Variants of a minibinder against a RelE/ParE family toxin

The target was a type II toxin-antitoxin system RelE/ParE family toxin from the DPANN group.

Target sequence: MGVYKLIFDEVMIKQLKKIGKKTDLKNIVSKMLDKIEALGPDAGDLLDSRLKIYEMKMMHPPLRLYYKIVESKKEAYVFEYEMKTSEGKQQRTIDYIRDKMKSSES

Starting binder sequence: MTDKERLEALVRRLVKENPTAPSMRVAEMVVAEGGFDEDEYLLIMAAASAVAAGRPPSPLELLGKPD

In silico complex, binder last:
Amino acid sequence: MGVYKLIFDEVMIKQLKKIGKKTDLKNIVSKMLDKIEALGPDAGDLLDSRLKIYEMKMMHPPLRLYYKIVESKKEAYVFEYEMKTSEGKQQRTIDYIRDKMKSSES
Amino acid sequence: MTDKERLEALVRRLVKENPTAPSMRVAEMVVAEGGFDEDEYLLIMAAASAVAAGRPPSPLELLGKPD
Repeated sequence: MGVYKLIFDEVMIKQLKKIGKKTDLKNIVSKMLDKIEALGPDAGDLLDSRLKIYEMKMMHPPLRLYYKIVESKKEAYVFEYEMKTSEGKQQRTIDYIRDKMKSSES
Repeated sequence: MTDKERLEALVRRLVKENPTAPSMRVAEMVVAEGGFDEDEYLLIMAAASAVAAGRPPSPLELLGKPD
């Protein structure tokens, strides 16, 4: 299945359902997911070195997608994407994801 | 066999037959062979990736449901 196996959070699965009819977002998100599956940590930028949380970003539209790498299993946990509207909102999203990631480390 | 059961079996078979293919490619095969809507492609891809990771194809449970 590619180098890294994609495992989708419940939030992301619902997002994938919603964008199925939105051709532009579908294409953008599909390309991001394809890169993650092929490149894993190299597909995005590191946000948290302890939790191995990564960000992929596009500027137009200002889309941010968040994932975690579990290298020992060659797995990429994809949590969600969002349109960046403010630094504050983005930080709240990242903090929420950090809480999820700490639970999965256990 | 229901349509969902046929889809799950198709996803499992195509993942098994294409162990090195990207999940996007497997989903294209599923859509083409099963005659599914292109709007369902990403959920089918998510299910194929789950199966490849040894997990249930739970994303298929959302097919045909409203938002």

All structures and binding outcomes described here were predicted by computation, and none was measured.

The first trial made the mutation A53W in the binder, and the predicted interface became far weaker. A53, in the binder's third helix, had rested against K5 on a target strand. The tryptophan still reached K5, but binder S49 lost its packing against target L6, and binder R55 lost its hydrogen bond to target Y77. A new contact between binder L42 and target S30 did not compensate. The indole probably needed more room than the site offered and disturbed its neighbours.

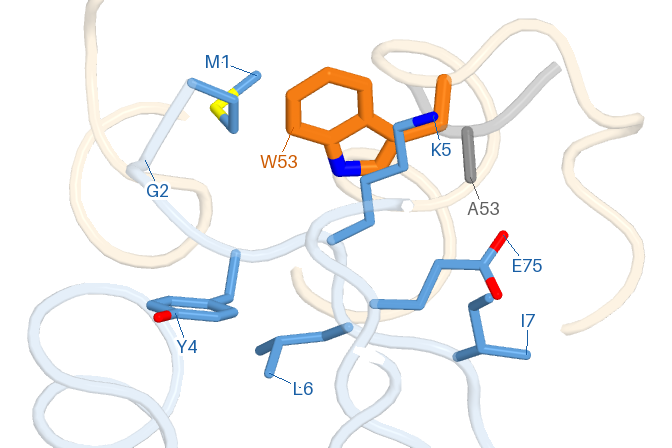
A53W near target K5, L6 and I7, with the old side chain in gray, the new one in orange and target residues in blue. The close-ups each come from a single predicted structure, whose polar contacts are dashed; the text counts only contacts that most of the models share.

As a result of L42A, again made on the starting design, computed affinity fell sharply. From the third helix, the leucine had reached target L16, I19 and K26, whereas alanine reached only L16. Salt bridges appeared elsewhere, from binder R55 to target E75 and from binder D67 to target K17, but they were apparently a poor exchange for a leucine covering this hydrophobic patch.

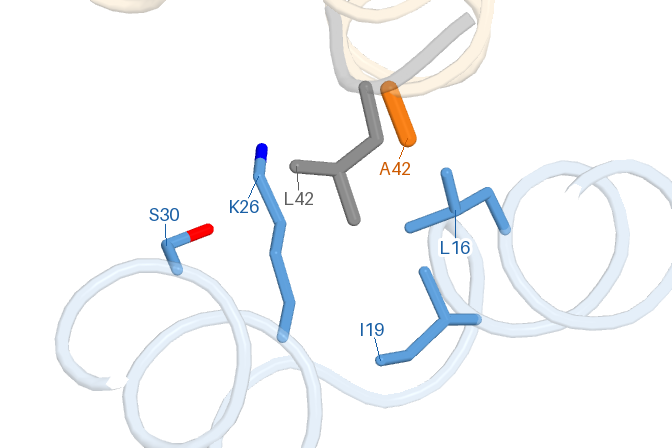
L42A with target L16, I19, K26 and S30.

Under E40D, predicted binding improved, and this variant became the best design so far. Position 40 also lay in the third helix, but neither the glutamate nor the aspartate held a persistent contact with the target. The mutation kept the charge and removed a methylene group, and the contacts did not explain the gain. D40 was carried into the subsequent trials.

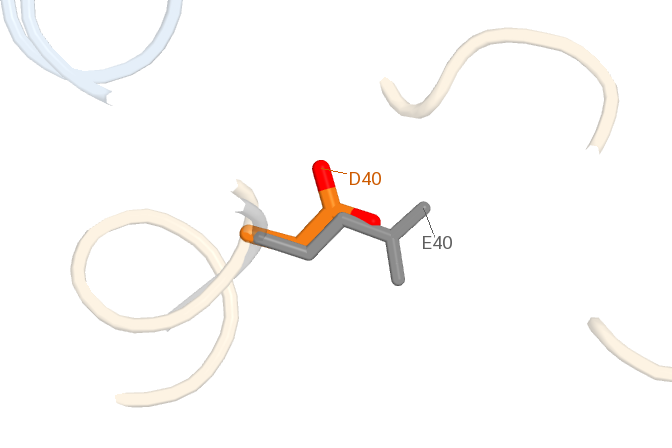
E40D, with no target residue near enough to be drawn.

With T20N added, the modelled interface was about as strong as that of the best design so far, and the mutation was not kept. The threonine, in the loop between the binder's first two helices, had only grazed target M1 and G2, and the asparagine grazed M1. Exchanging small polar residues at so marginal a contact seemed to matter little.

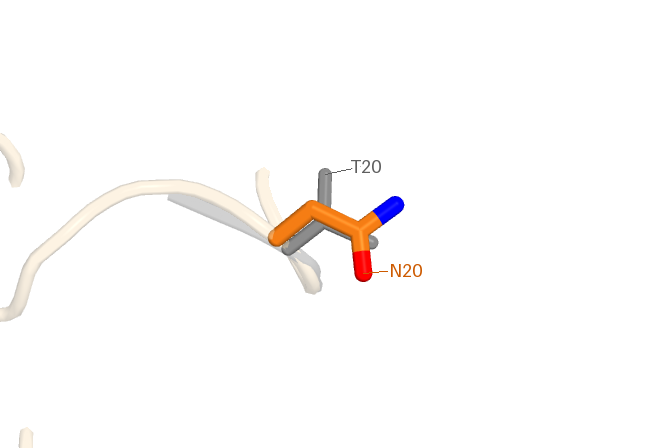
T20N, with no target residue close enough to appear.

Predicted affinity also held after A21Y, in the same loop, so alanine stayed. A faint contact with target M1 became a hydrogen bond between the two backbones. Such a bond does not involve the tyrosine ring, and the larger side chain brought no evident advantage of its own.

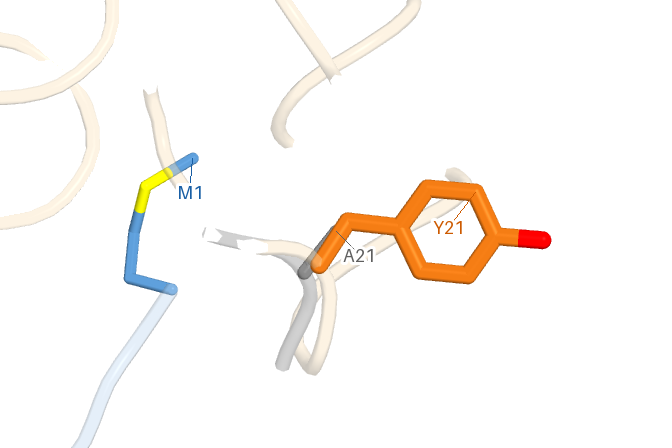
A21Y beside target M1.

Modelled binding under L43S was severely impaired. Both leucine and serine at this third-helix position touched target K17, and the differences lay around them. In the binder's fourth helix, P59 lost target I13 and L62 lost target I13 and K14, while L60 took over those contacts. This suggested that a nonpolar side chain at 43 helped seat the fourth helix against the target, a job that a small hydroxyl-bearing residue could not do.

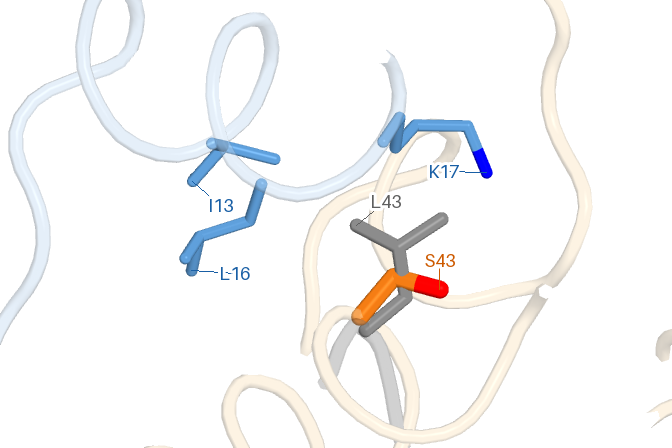
L43S with target I13, L16 and K17.

With L43V, the predicted interface became neither appreciably stronger nor weaker. Valine kept the contact with target K17 and added target L16, and the fourth helix retained its contacts. Farther off, binder R55 formed a salt bridge with target E75 but also approached the like charge of target K73. A smaller branched hydrocarbon thus appeared sufficient at 43, although the best design so far kept its leucine.

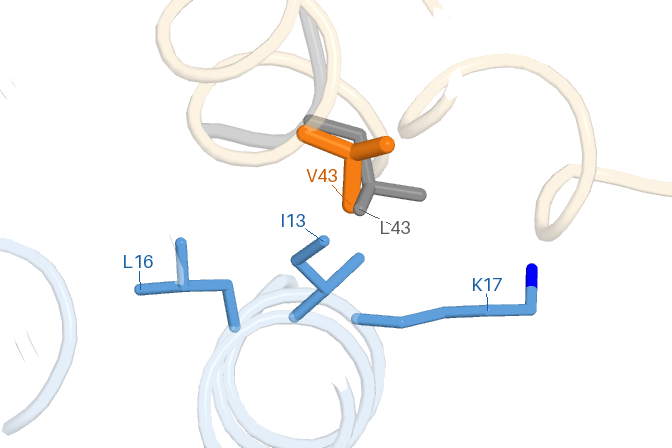
L43V with target I13, L16 and K17.

As a result of A53E, computed affinity dropped steeply. The alanine's contact with target K5 disappeared, and the new carboxylate lay close to target E75, where repulsion would be expected. Binder S49 and R55 lost their packing against target L6 and I7, respectively, and the side-chain hydrogen bond from binder S23 to target E37 went too. As with tryptophan, extra bulk was a likely cause, here compounded by charge.

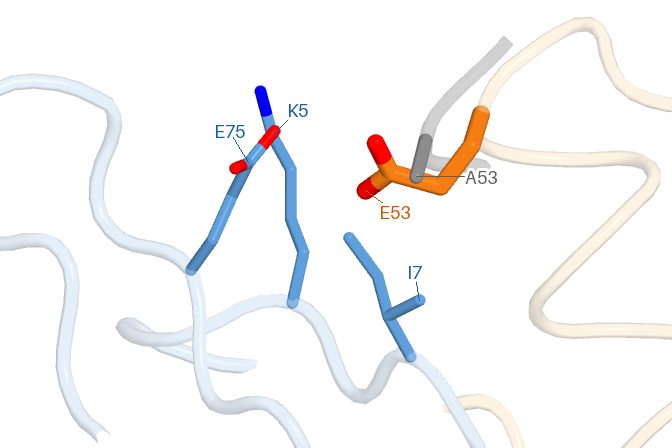
A53E among target K5, I7 and E75.

Binding under A53R was predicted to be impaired as well, though less severely. Arginine lay against target K5 and I7, but binder R55 lost both I7 and its hydrogen bond to target Y77, and binder S49 again lost its packing with target L6. Aromatic, acidic and basic replacements had all disrupted that same S49 contact, which pointed to size as their shared problem. Alanine was retained.

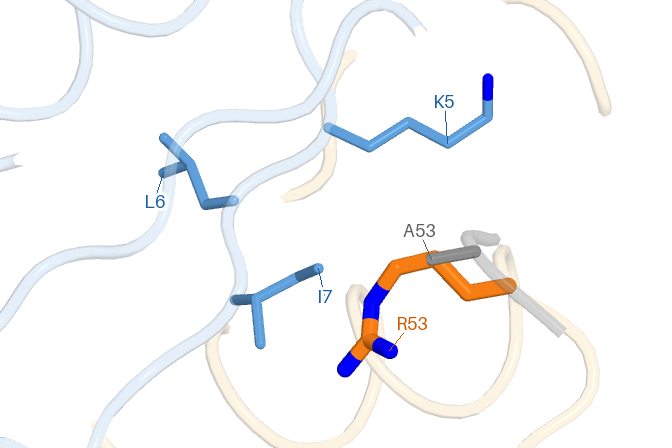
A53R against target K5, L6 and I7.

Under L43Q, the computed interface became much weaker. Glutamine still touched target K17, but the fourth helix rearranged its contacts just as it had with serine, binder L60 replacing P59 and L62 on the target's I13 and K14 patch. Since glutamine is roughly as large as leucine and the smaller valine had been tolerated, hydrophobic character seemed to count for more than length here.

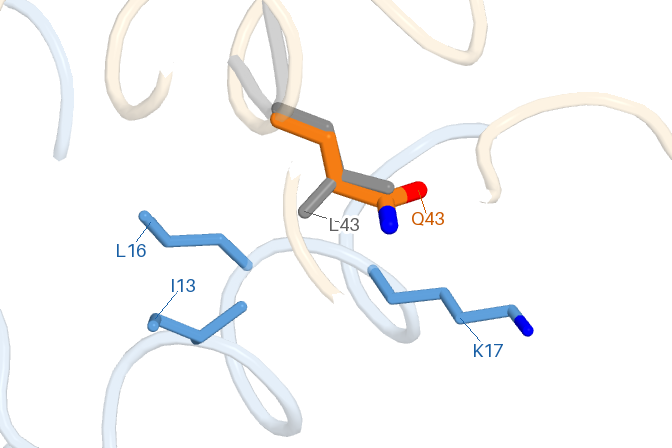
L43Q with target I13, L16 and K17.

After D39N, predicted affinity was essentially unchanged, and the mutation was set aside. Near the start of the binder's third helix, aspartate and asparagine both sat against target G20 and K21. The amide preserved the shape while removing the charge, so the negative charge probably contributed little despite the neighbouring lysine.

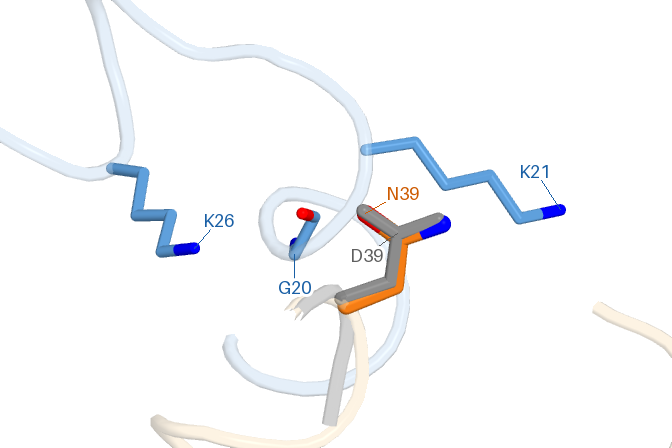
D39N near target G20, K21 and K26.

Modelled binding was impaired by M24F, in the binder's second helix. Methionine had lain against S30 and L33 on a target helix, and phenylalanine kept both and added target D34. The contacts alone did not account for the decline. A rigid ring may have fitted this partly polar surface less comfortably than the flexible methionine, which was kept.

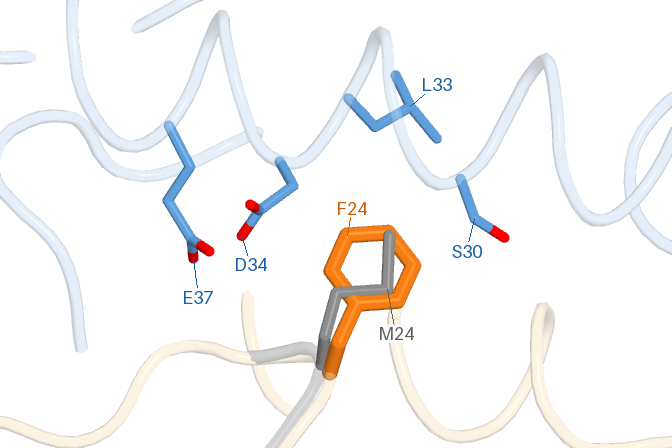
M24F with target S30, L33, D34 and E37.

With S23Q, one position earlier in that helix, the predicted interface became far weaker. Serine had hydrogen-bonded to target E37 through both its backbone and its side chain, and glutamine kept only the backbone interaction. Binder S49 also lost its hydrogen bond to the backbone of target L6. Glutamine can donate hydrogen bonds too, but its amide presumably extended past the spot where the short hydroxyl had met the carboxylate.

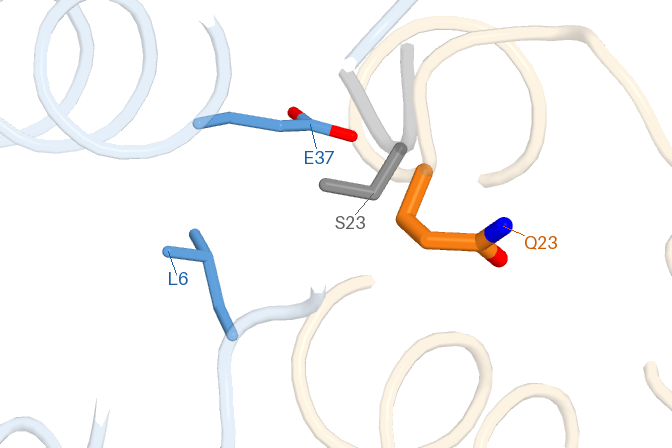
S23Q with target L6 and E37.

Computed affinity held under E38Q, which was not carried forward. The glutamate, early in the third helix, had made a backbone hydrogen bond to target K26, while the glutamine only brushed that residue. Neither this bond nor the acidic charge appeared to be essential.

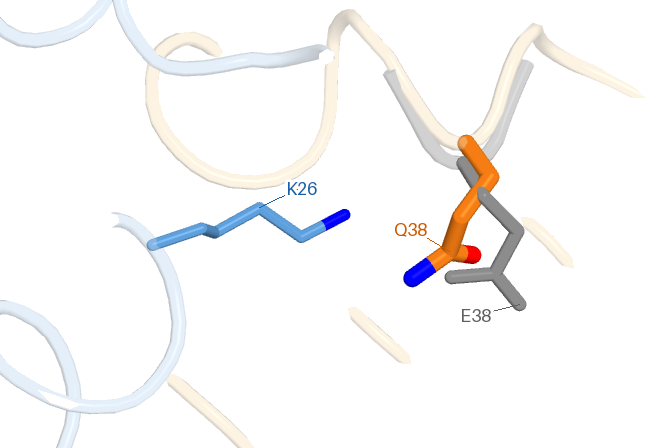
E38Q beside target K26.

Predicted binding under Y41V was improved, and the mutation joined E40D in the best design so far. The tyrosine, in the third helix, had leaned on target K26, which the valine scarcely reached. Binder M24 also lost its contacts with target S30 and L33, so the gain could not be traced to any added contact. Removing the bulky ring might have let the helix settle more favourably, but that remained conjecture.

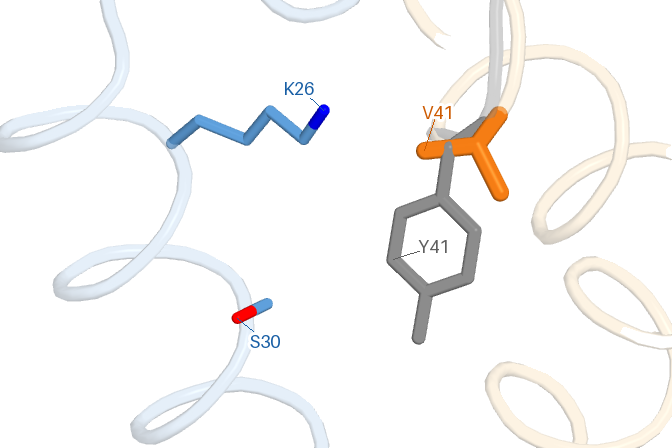
Y41V near target K26 and S30.

Under A48W, made on the E40D/Y41V design, the modelled interface became far weaker. The third-helix alanine had been at the edge of contact with target M1. Tryptophan pressed directly against M1, but binder V15 and V26 lost their hold on it, and binder S49 lost its hydrogen bond to the target L6 backbone. Gains elsewhere, including a salt bridge from binder D40 to target K17, did not make up the difference. The ring probably intruded on the space in which the binder had cradled the target's N-terminus.

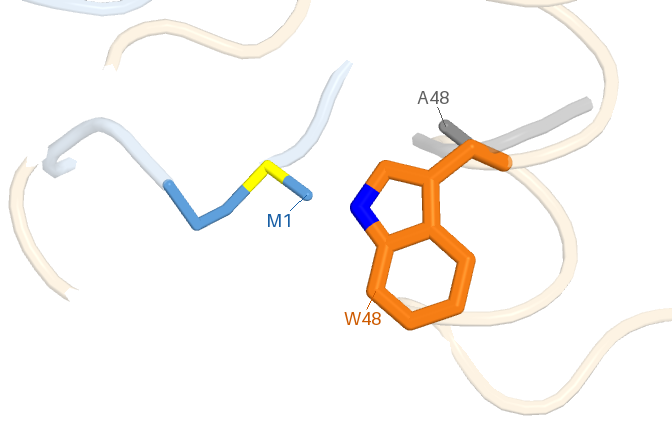
A48W beside target M1.

The best design overall was E40D/Y41V, which was predicted to bind far better than the starting design, with a confidently modelled interface.

Final binder sequence: MTDKERLEALVRRLVKENPTAPSMRVAEMVVAEGGFDEDDVLLIMAAASAVAAGRPPSPLELLGKPD

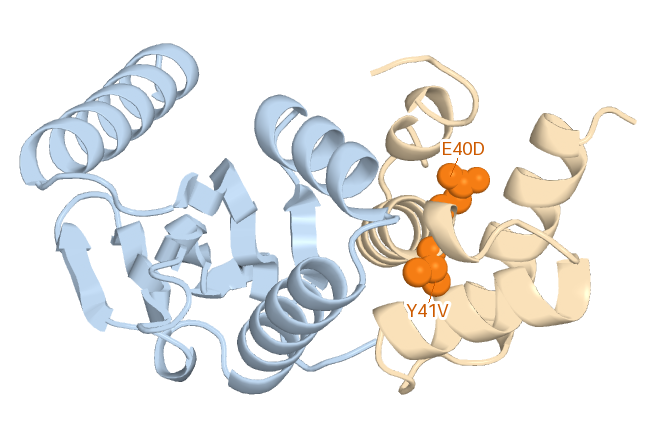
The whole final complex, with the target in pale blue, the binder in pale orange and the E40D/Y41V side chains as orange spheres.

Taken together, the predictions favoured a binder whose third helix laid nonpolar side chains across the target's hydrophobic surface. Binder L42 covered target L16, I19 and K26, and trimming it to alanine was very costly. Position 43, by target I13 and K17, accepted leucine or valine but neither polar replacement, apparently because it supported the placement of binder P59 and L62. Binder M45 and A46 met target F8, although neither was varied.

Along the target's N-terminus and adjoining strand, the predictions favoured small residues. Alanine at binder positions 48 and 53 seemed to leave room for binder V15 and V26 to hold target M1, for binder S49 to engage target L6, and for binder R55 to reach target I7 and Y77. Serine suited binder position 23, where its short hydroxyl bonded to target E37. At the margins, aspartate at 40 and valine at 41 were preferred for reasons the contacts left unclear, while binder positions 20, 21, 38 and 39 tolerated the substitutions tried. The changes to avoid, for predicted affinity, were bulk at 48 or 53, an acid facing target E75, a polar residue at 43, loss of the leucine's reach at 42, glutamine at 23 and, less severely, phenylalanine at 24.